The target is a tetratricopeptide repeat protein from Bradyrhizobium.

Target sequence: METRLGLEHYNRGSYGLSQRYLKDAVEKSPKDLTAWIGLAASYDRLRCFDLADQAYAQAIQLGGETVQILNDQGYSYMLRGNLSAARRKFEKAYSLDPGNPVIANNLKLLNGSRRFIERPPNNQP

Starting binder sequence: MMSKKKKIKVADLLEKKKYMEPKKAREMKKELKAGTLSDNELEVLDGILRRIADEYDEEISDD

Co-folded model of the target and the binder:
Amino acid sequence: METRLGLEHYNRGSYGLSQRYLKDAVEKSPKDLTAWIGLAASYDRLRCFDLADQAYAQAIQLGGETVQILNDQGYSYMLRGNLSAARRKFEKAYSLDPGNPVIANNLKLLNGSRRFIERPPNNQP
Amino acid sequence: MMSKKKKIKVADLLEKKKYMEPKKAREMKKELKAGTLSDNELEVLDGILRRIADEYDEEISDD
Repeated sequence: METRLGLEHYNRGSYGLSQRYLKDAVEKSPKDLTAWIGLAASYDRLRCFDLADQAYAQAIQLGGETVQILNDQGYSYMLRGNLSAARRKFEKAYSLDPGNPVIANNLKLLNGSRRFIERPPNNQP
Repeated sequence: MMSKKKKIKVADLLEKKKYMEPKKAREMKKELKAGTLSDNELEVLDGILRRIADEYDEEISDD
């Protein structure tokens, strides 16, 4: 029940409520993989990335590095501006599920966003 | 997430401090002012600006 309600709030963009329901869900059922993944995603949207990483670690311990978890971690790194880490996660997910349109779209977003990252080569502080 | 206006101010600051290439900062500010970026692109851009600032120990306030 809490897992379903948390995911419904996530899908509506109510990430604070999503996080509260999904935290309750994992406290009641620590082996609920779906709840851990949703909790991690909620933390990402709240920019609580240390907590997101802890939730992803629990999900991986329960179900391994699945395509879904790798893709979600890739997006998490993209939100942090760490495009190299994001690419590594997306590429691993894509190698496991080639042609996946969700992953392909995320790689397209990442590649487009790279145009803003290049550091100045000659004016280091 | 920082507002569009705040992102422009942060990009300006990072350019002035030479933490961002001037061409990249100008392109970013142009696209922000034009309103041509999707919500997903704006979220990634927010992360990029925060990461560059953090790399150089530049504090940026939340909006």

Every structure and every verdict on binding here comes from calculation, not experiment.

What happens when the starting binder takes Lys24→Arg in helix 2 and Asn40→Met in helix 3? Computed binding goes down, and both mutations are dropped. Arg24 keeps lysine's hydrogen bond to the backbone of target Arg115 and adds a salt bridge to target Glu118. Met40, however, only packs against target Tyr75 and Leu109, giving up asparagine's hydrogen bond to the tyrosine. Binder Glu27 also loses its salt bridge to target Arg115. These losses may outweigh the new charge pair.

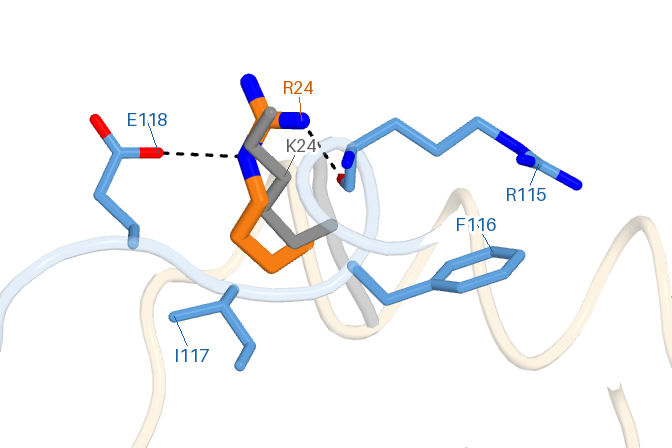
Lys24→Arg beside target Arg115 and Glu118, with the old side chain gray, the new one orange and target residues blue. Throughout, dashed lines are the polar contacts of just the one model drawn; the text follows the consensus of the predictions, so the two can differ.

How do the binder's loop mutations Tyr19→Asp and Met20→Phe fare? They score far below the starting design, which stays in place. The variant has no reliable modelled position on the target. Tyr19 makes no lasting contact and Met20 only grazes target Phe116, so the contacts do not explain a loss this large.

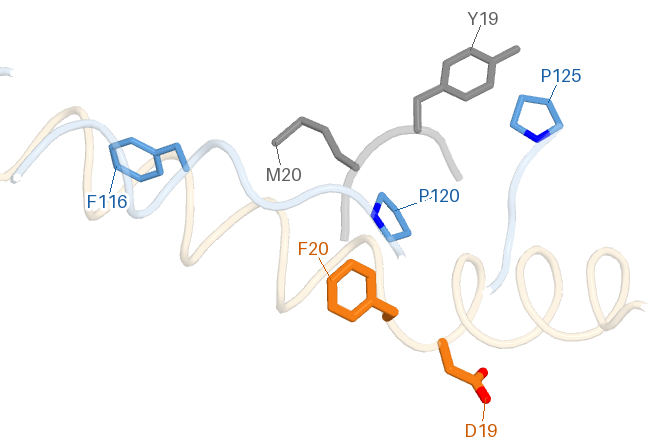
Met20→Phe and Tyr19→Asp, overlaid on the earlier pose, with target Phe116, Pro120 and Pro125.

What about Met1→Lys, Met28→Glu and Glu41→Ser in the binder? The calculation strongly disfavors this set and finds no convincing complex, so it is discarded. Met1 has no steady contact, but Met28 in helix 2 rests on target Phe116, and Glu41 in helix 3 on target Leu109. Putting a charge against an aromatic ring and shortening the side chain that reaches the leucine could each be costly.

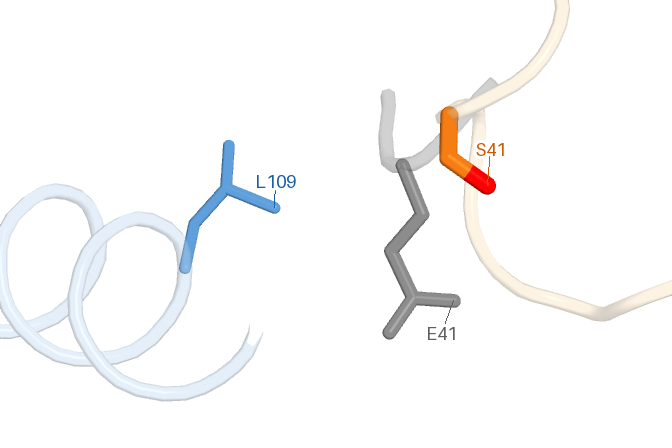
Glu41→Ser, overlaid on the earlier pose, near target Leu109.

Where do Glu27→Gln, Glu43→Asp and Ser61→Thr leave the binder? It comes out ahead in the prediction and becomes the best design so far, carrying all three forward. In helix 3, Asp43 keeps the salt bridge to target Arg45 but stops packing on target Leu79. In helix 2, Gln27 gives up the salt bridge to target Arg115, while neighboring Glu31 gains contact with target Phe116. Thr61 has no steady contact. The shorter acid may hold its charge pair with less flexibility, though the contacts offer no clear reason for the gain.

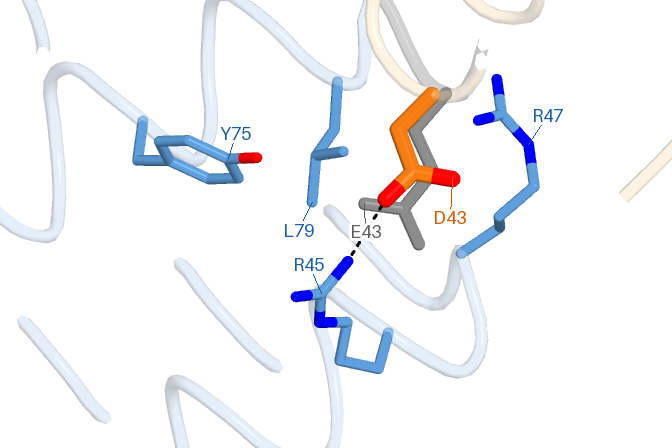
Glu43→Asp among target Arg45, Arg47, Tyr75 and Leu79.

What follows from adding Glu31→Val and Ile48→Leu to this design? The result is a large predicted loss, and neither is kept. Binder Val31 still touches target Phe116 but cannot form glutamate's salt bridge with target Arg115. In helix 3, Leu48 contacts target Gly81 and Leu83, whereas isoleucine contacts target Ile117. With binder position 27 already neutral, removing another acid near that arginine is a plausible cause, though the shifted packing may also matter.

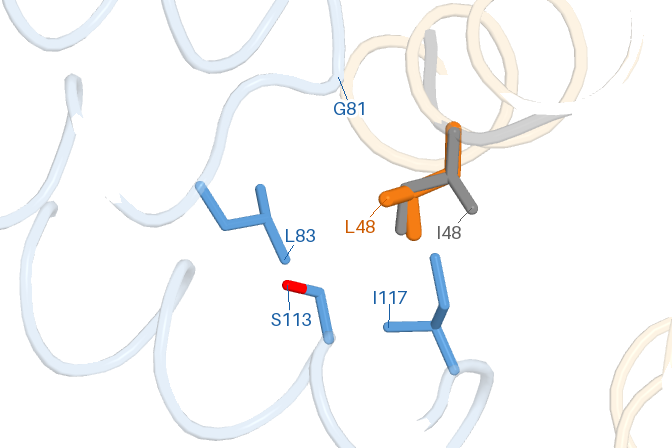
Ile48→Leu with target Gly81, Leu83 and Ile117.

How does the calculation treat Met28→Lys, Glu31→Asp and Arg51→Lys? It places them far behind the best design so far, with no dependable binding arrangement. Binder Lys28 brings a charge to the spot where methionine covers target Phe116. Asp31 keeps its charge but may be too short to reach target Arg115. In helix 3, Lys51 lacks the flat guanidinium group of the arginine that lies against target Gly81 and Asn82. Any of these could contribute.

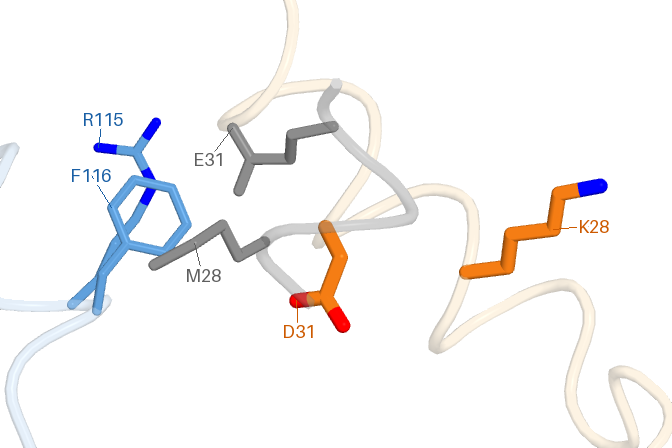
Glu31→Asp and Met28→Lys, overlaid on the earlier pose, by target Arg115 and Phe116.

What is the effect of Gln27→Arg, Glu41→Pro and Ile48→Arg on the binder? Computed binding falls sharply, the model cannot place the binder with confidence, and the set is dropped. Arg27 would put positive charge near target Arg115. Pro41 replaces a contact with target Leu109 and could disturb helix 3, while Arg48 puts a charged group where isoleucine meets the nonpolar target Ile117.

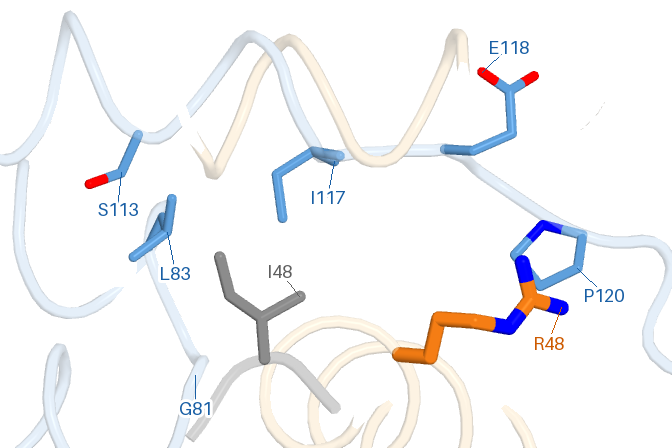
Ile48→Arg, overlaid on the earlier pose, near target Leu83, Ile117 and Glu118.

And if the binder takes Lys6→Arg, Lys7→Met and Leu45→Val? The calculation favors this step, and all three mutations join the best design so far. Positions 6 and 7, in helix 1, have no steady target contact before or after. Val45 in helix 3 packs against target Phe116, as leucine does. Meanwhile binder Asp43 gains a hydrogen bond to target Tyr75 and packing against Tyr75 and Leu79. The smaller valine may let the helix settle closer, but its part is not isolated.

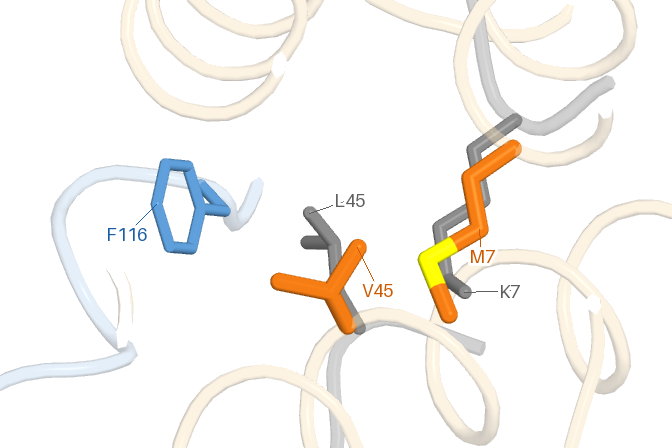
Leu45→Val and Lys7→Met, shown with target Phe116.

What comes of Leu37→Ile, Asn40→Asp and Asp43→Ile? They score below the best design so far and are left out. In a binder loop, Ile37 makes firmer contact with target Phe116. But Asp40 loses asparagine's hydrogen bond to target Tyr75, and Ile43 retains only the packing on target Leu79, giving up its bonds to target Arg45 and Tyr75. Binder Glu41 and Val44 also lose touch with target Leu109. Nonpolar contact seems a poor substitute for this polar network.

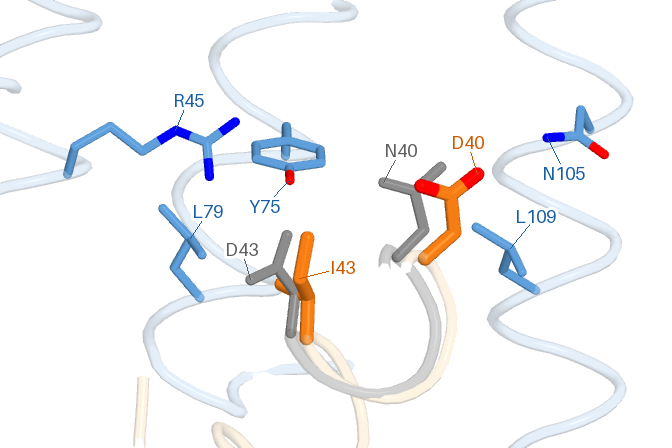
Asp43→Ile and Asn40→Asp near target Arg45, Tyr75, Leu79 and Leu109.

How does Leu37→Ile do when paired with Arg51→Trp? This pair comes out behind in the prediction and is not retained. Binder Ile37 again meets target Phe116, and Trp51 covers target Gly81 and Asn82 as arginine does. Binder Lys24 and Glu41 gain hydrogen bonds to the target backbone, yet Asn40 and Asp43 both lose theirs to target Tyr75. As in the previous step, weaker engagement of that tyrosine may account for the decline.

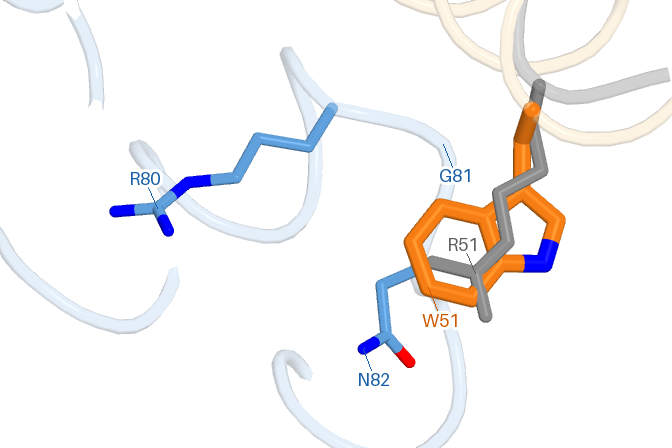
Arg51→Trp beside target Arg80, Gly81 and Asn82.

What do Glu41→Ser, Asp43→Ala and Arg51→Tyr do together in helix 3? They bring a steep predicted loss with no trustworthy complex, so the best design so far stands. In that design, binder Glu41 packs on target Leu109 and pairs with target Arg115, while Asp43 bonds to target Arg45 and Tyr75. Serine and alanine cannot supply those salt bridges, which probably matters, and Tyr51 also alters the surface facing target Gly81 and Asn82.

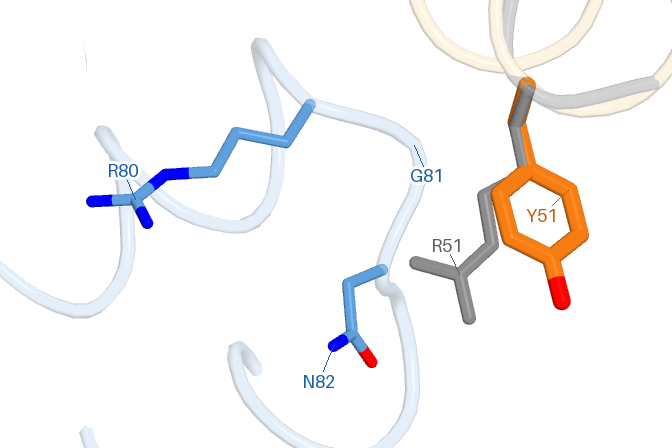
Arg51→Tyr, overlaid on the earlier pose, with target Arg80, Gly81 and Asn82.

Where does the combination of Met20→Phe, Met28→Tyr and Gly47→Glu land? It scores far below the best design so far and is dropped, its position on the target left uncertain. Binder Gly47, in helix 3, lightly brushes the target from Met78 to Gly81, and a glutamate may not fit there. Phe20 and Tyr28 also replace flexible methionines with rigid rings near target Phe116, so the cause cannot be pinned to one site.

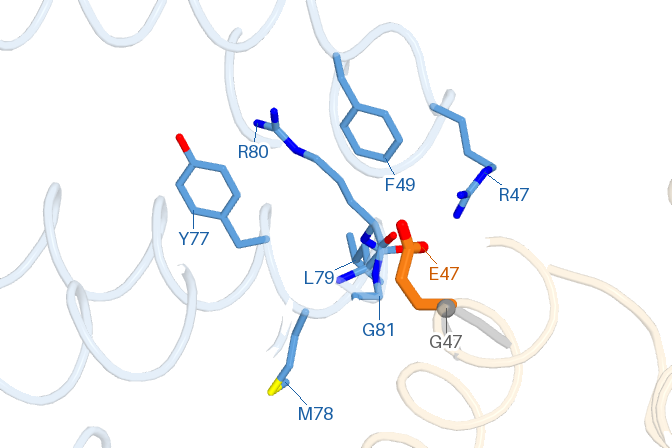
Gly47→Glu, overlaid on the earlier pose, facing target Met78, Leu79, Arg80 and Gly81.

What happens with Asp43→Glu, which restores the starting residue, alongside Arg51→Leu? Computed binding goes down a long way, and both are set aside. Binder Glu43 keeps the bonds to target Arg45 and Tyr75 but no longer packs against the tyrosine. Leu51 touches target Gly81 without reaching Asn82, and binder Ile48 loses contact with target Leu83. This suggests a looser fit along helix 3, although the contact changes look modest for so large a drop.

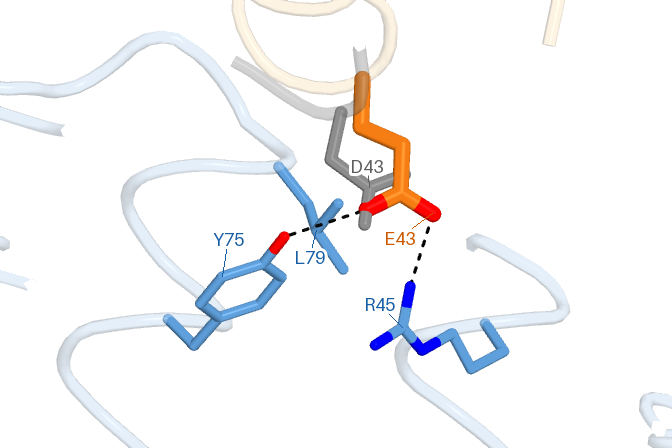
Asp43→Glu with target Arg45, Tyr75 and Leu79.

How do the binder mutations Arg50→Tyr and Asp57→Gly compare? They give a predicted gain, and both enter the best design so far. Arg50, in helix 3, sits against target Arg47, placing like charges together. Tyrosine keeps the contact without the repulsion, and aromatic rings generally pair well with arginine. Loop position 57 has no steady contact either way, so relief of the charge conflict is the likelier explanation. Binder Lys24 also gains a hydrogen bond to the backbone of target Arg114.

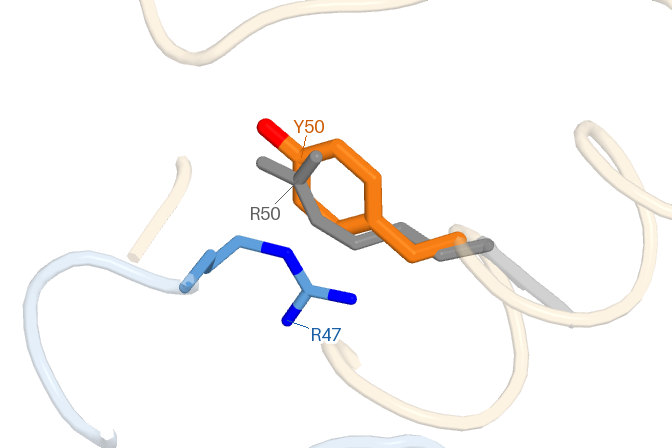
Arg50→Tyr next to target Arg47.

What if the binder now takes Lys24→Asn, Gly47→Leu and Tyr50→Arg? The calculation heavily disfavors the set, yields no reliable complex, and leaves the best design so far unchanged. Asn24 may be too short for lysine's hydrogen bond to the backbone of target Arg114. Leu47 adds bulk where glycine approaches target Met78 through Gly81, and Arg50 would restore the repulsion with target Arg47.

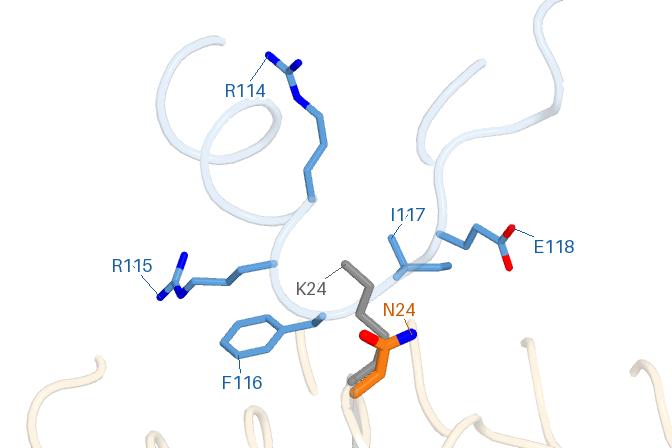
Lys24→Asn, overlaid on the earlier pose, along target Arg114 to Glu118.

What is the outcome of Met28→Trp with Val44→Met? The pair falls far behind in the prediction and is discarded, with no well-defined placement on the target. Binder Met28 lies on target Phe116, and Val44 in helix 3 fits against target Met78 and Leu109. Both replacements are largely nonpolar but bigger, so crowding is a reasonable guess.

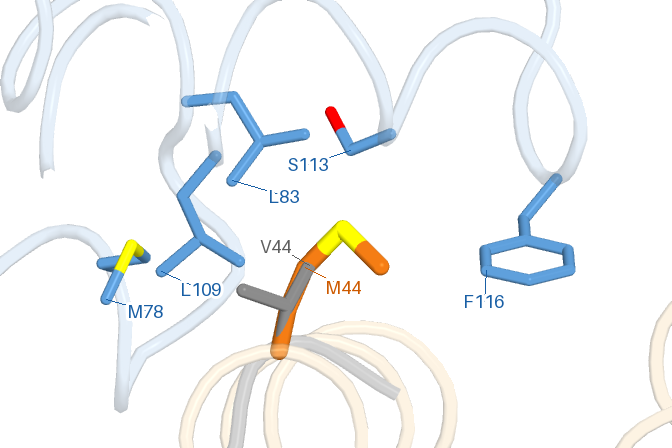
Val44→Met, overlaid on the earlier pose, among target Met78, Leu83, Leu109 and Phe116.

How does the binder respond to Gly47→Phe and Tyr50→Asp? Its computed binding drops steeply, no credible complex emerges, and neither mutation is kept. Asp50 could in principle pair with target Arg47, though it removes the ring that rests there. Phe47 needs far more room than glycine beside target Met78 through Gly81, and a clash could mask any benefit from the acid.

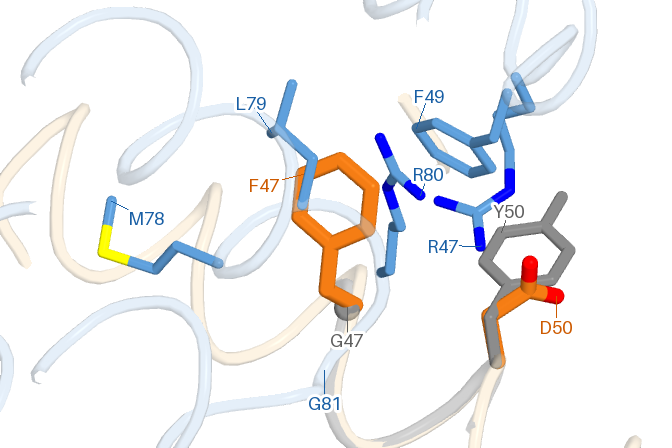
Gly47→Phe and Tyr50→Asp, overlaid on the earlier pose, near target Arg47 and Met78 to Gly81.

What about Lys24→Asn together with Gly47→Ala? These score below the best design so far and are dropped, though the complex can still be modelled. Binder Asn24 contacts target Phe116, Ile117 and Glu118 but lacks the hydrogen bond to the backbone of target Arg114. Ala47 packs on target Leu79, while binder Ile48 trades target Leu83 for Phe116 and binder Arg51 loses target Asn82. Even a methyl group may nudge helix 3 aside, although the missing hydrogen bond could also explain the loss.

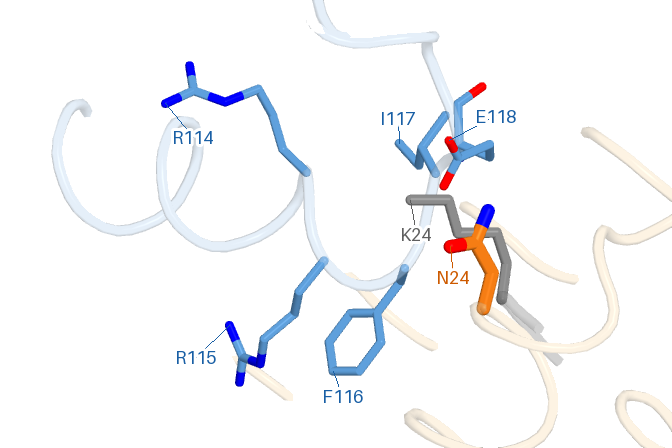
Lys24→Asn with target Arg114, Phe116, Ile117 and Glu118.

The best design overall is the one reached with Arg50→Tyr and Asp57→Gly, which also carries Lys6→Arg, Lys7→Met, Glu27→Gln, Glu43→Asp, Leu45→Val and Ser61→Thr. It scores far above the start in computed binding, with a confidently modelled interface.

Final binder sequence: MMSKKRMIKVADLLEKKKYMEPKKARQMKKELKAGTLSDNELDVVDGILYRIADEYGEEITDD

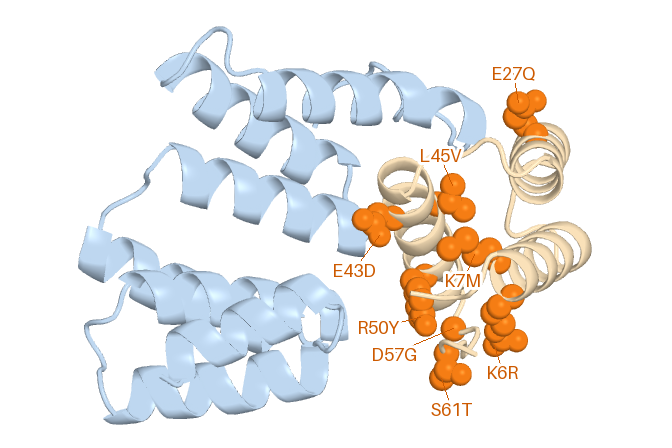
The whole final complex, with the target pale blue, the binder pale orange and side chains that differ from the start as orange spheres.

Against this target, the predictions favor a binder that pairs acids with the target's arginines around a closely fitted nonpolar patch. Binder Glu31 and Glu41 meet target Arg115, Asp43 meets target Arg45, and Asp46 meets target Arg47, where neutral, aromatic Tyr50 also rests. Binder Asn40 and Asp43 hydrogen bond to target Tyr75, and long Lys24 reaches the backbone of target Arg114.

The preferred packing residues are mostly of modest size. Binder Met28, Leu37 and Val45, helped by Gln27, surround target Phe116. Binder Val44 fits target Met78 and Leu109, and Ile48 fits target Leu83 and Ile117. Glycine at binder position 47 appears to allow a close approach, and Arg51 covers target Gly81 and Asn82.

The predictions argue against positive charge beside target Arg47, charged or bulky aromatic residues at binder position 28, added bulk at 44 or 47, and losing the acids at 31, 41 and 43 or the hydrogen bonds to target Tyr75. Because every step combines mutations, each of these single-position preferences remains an inference.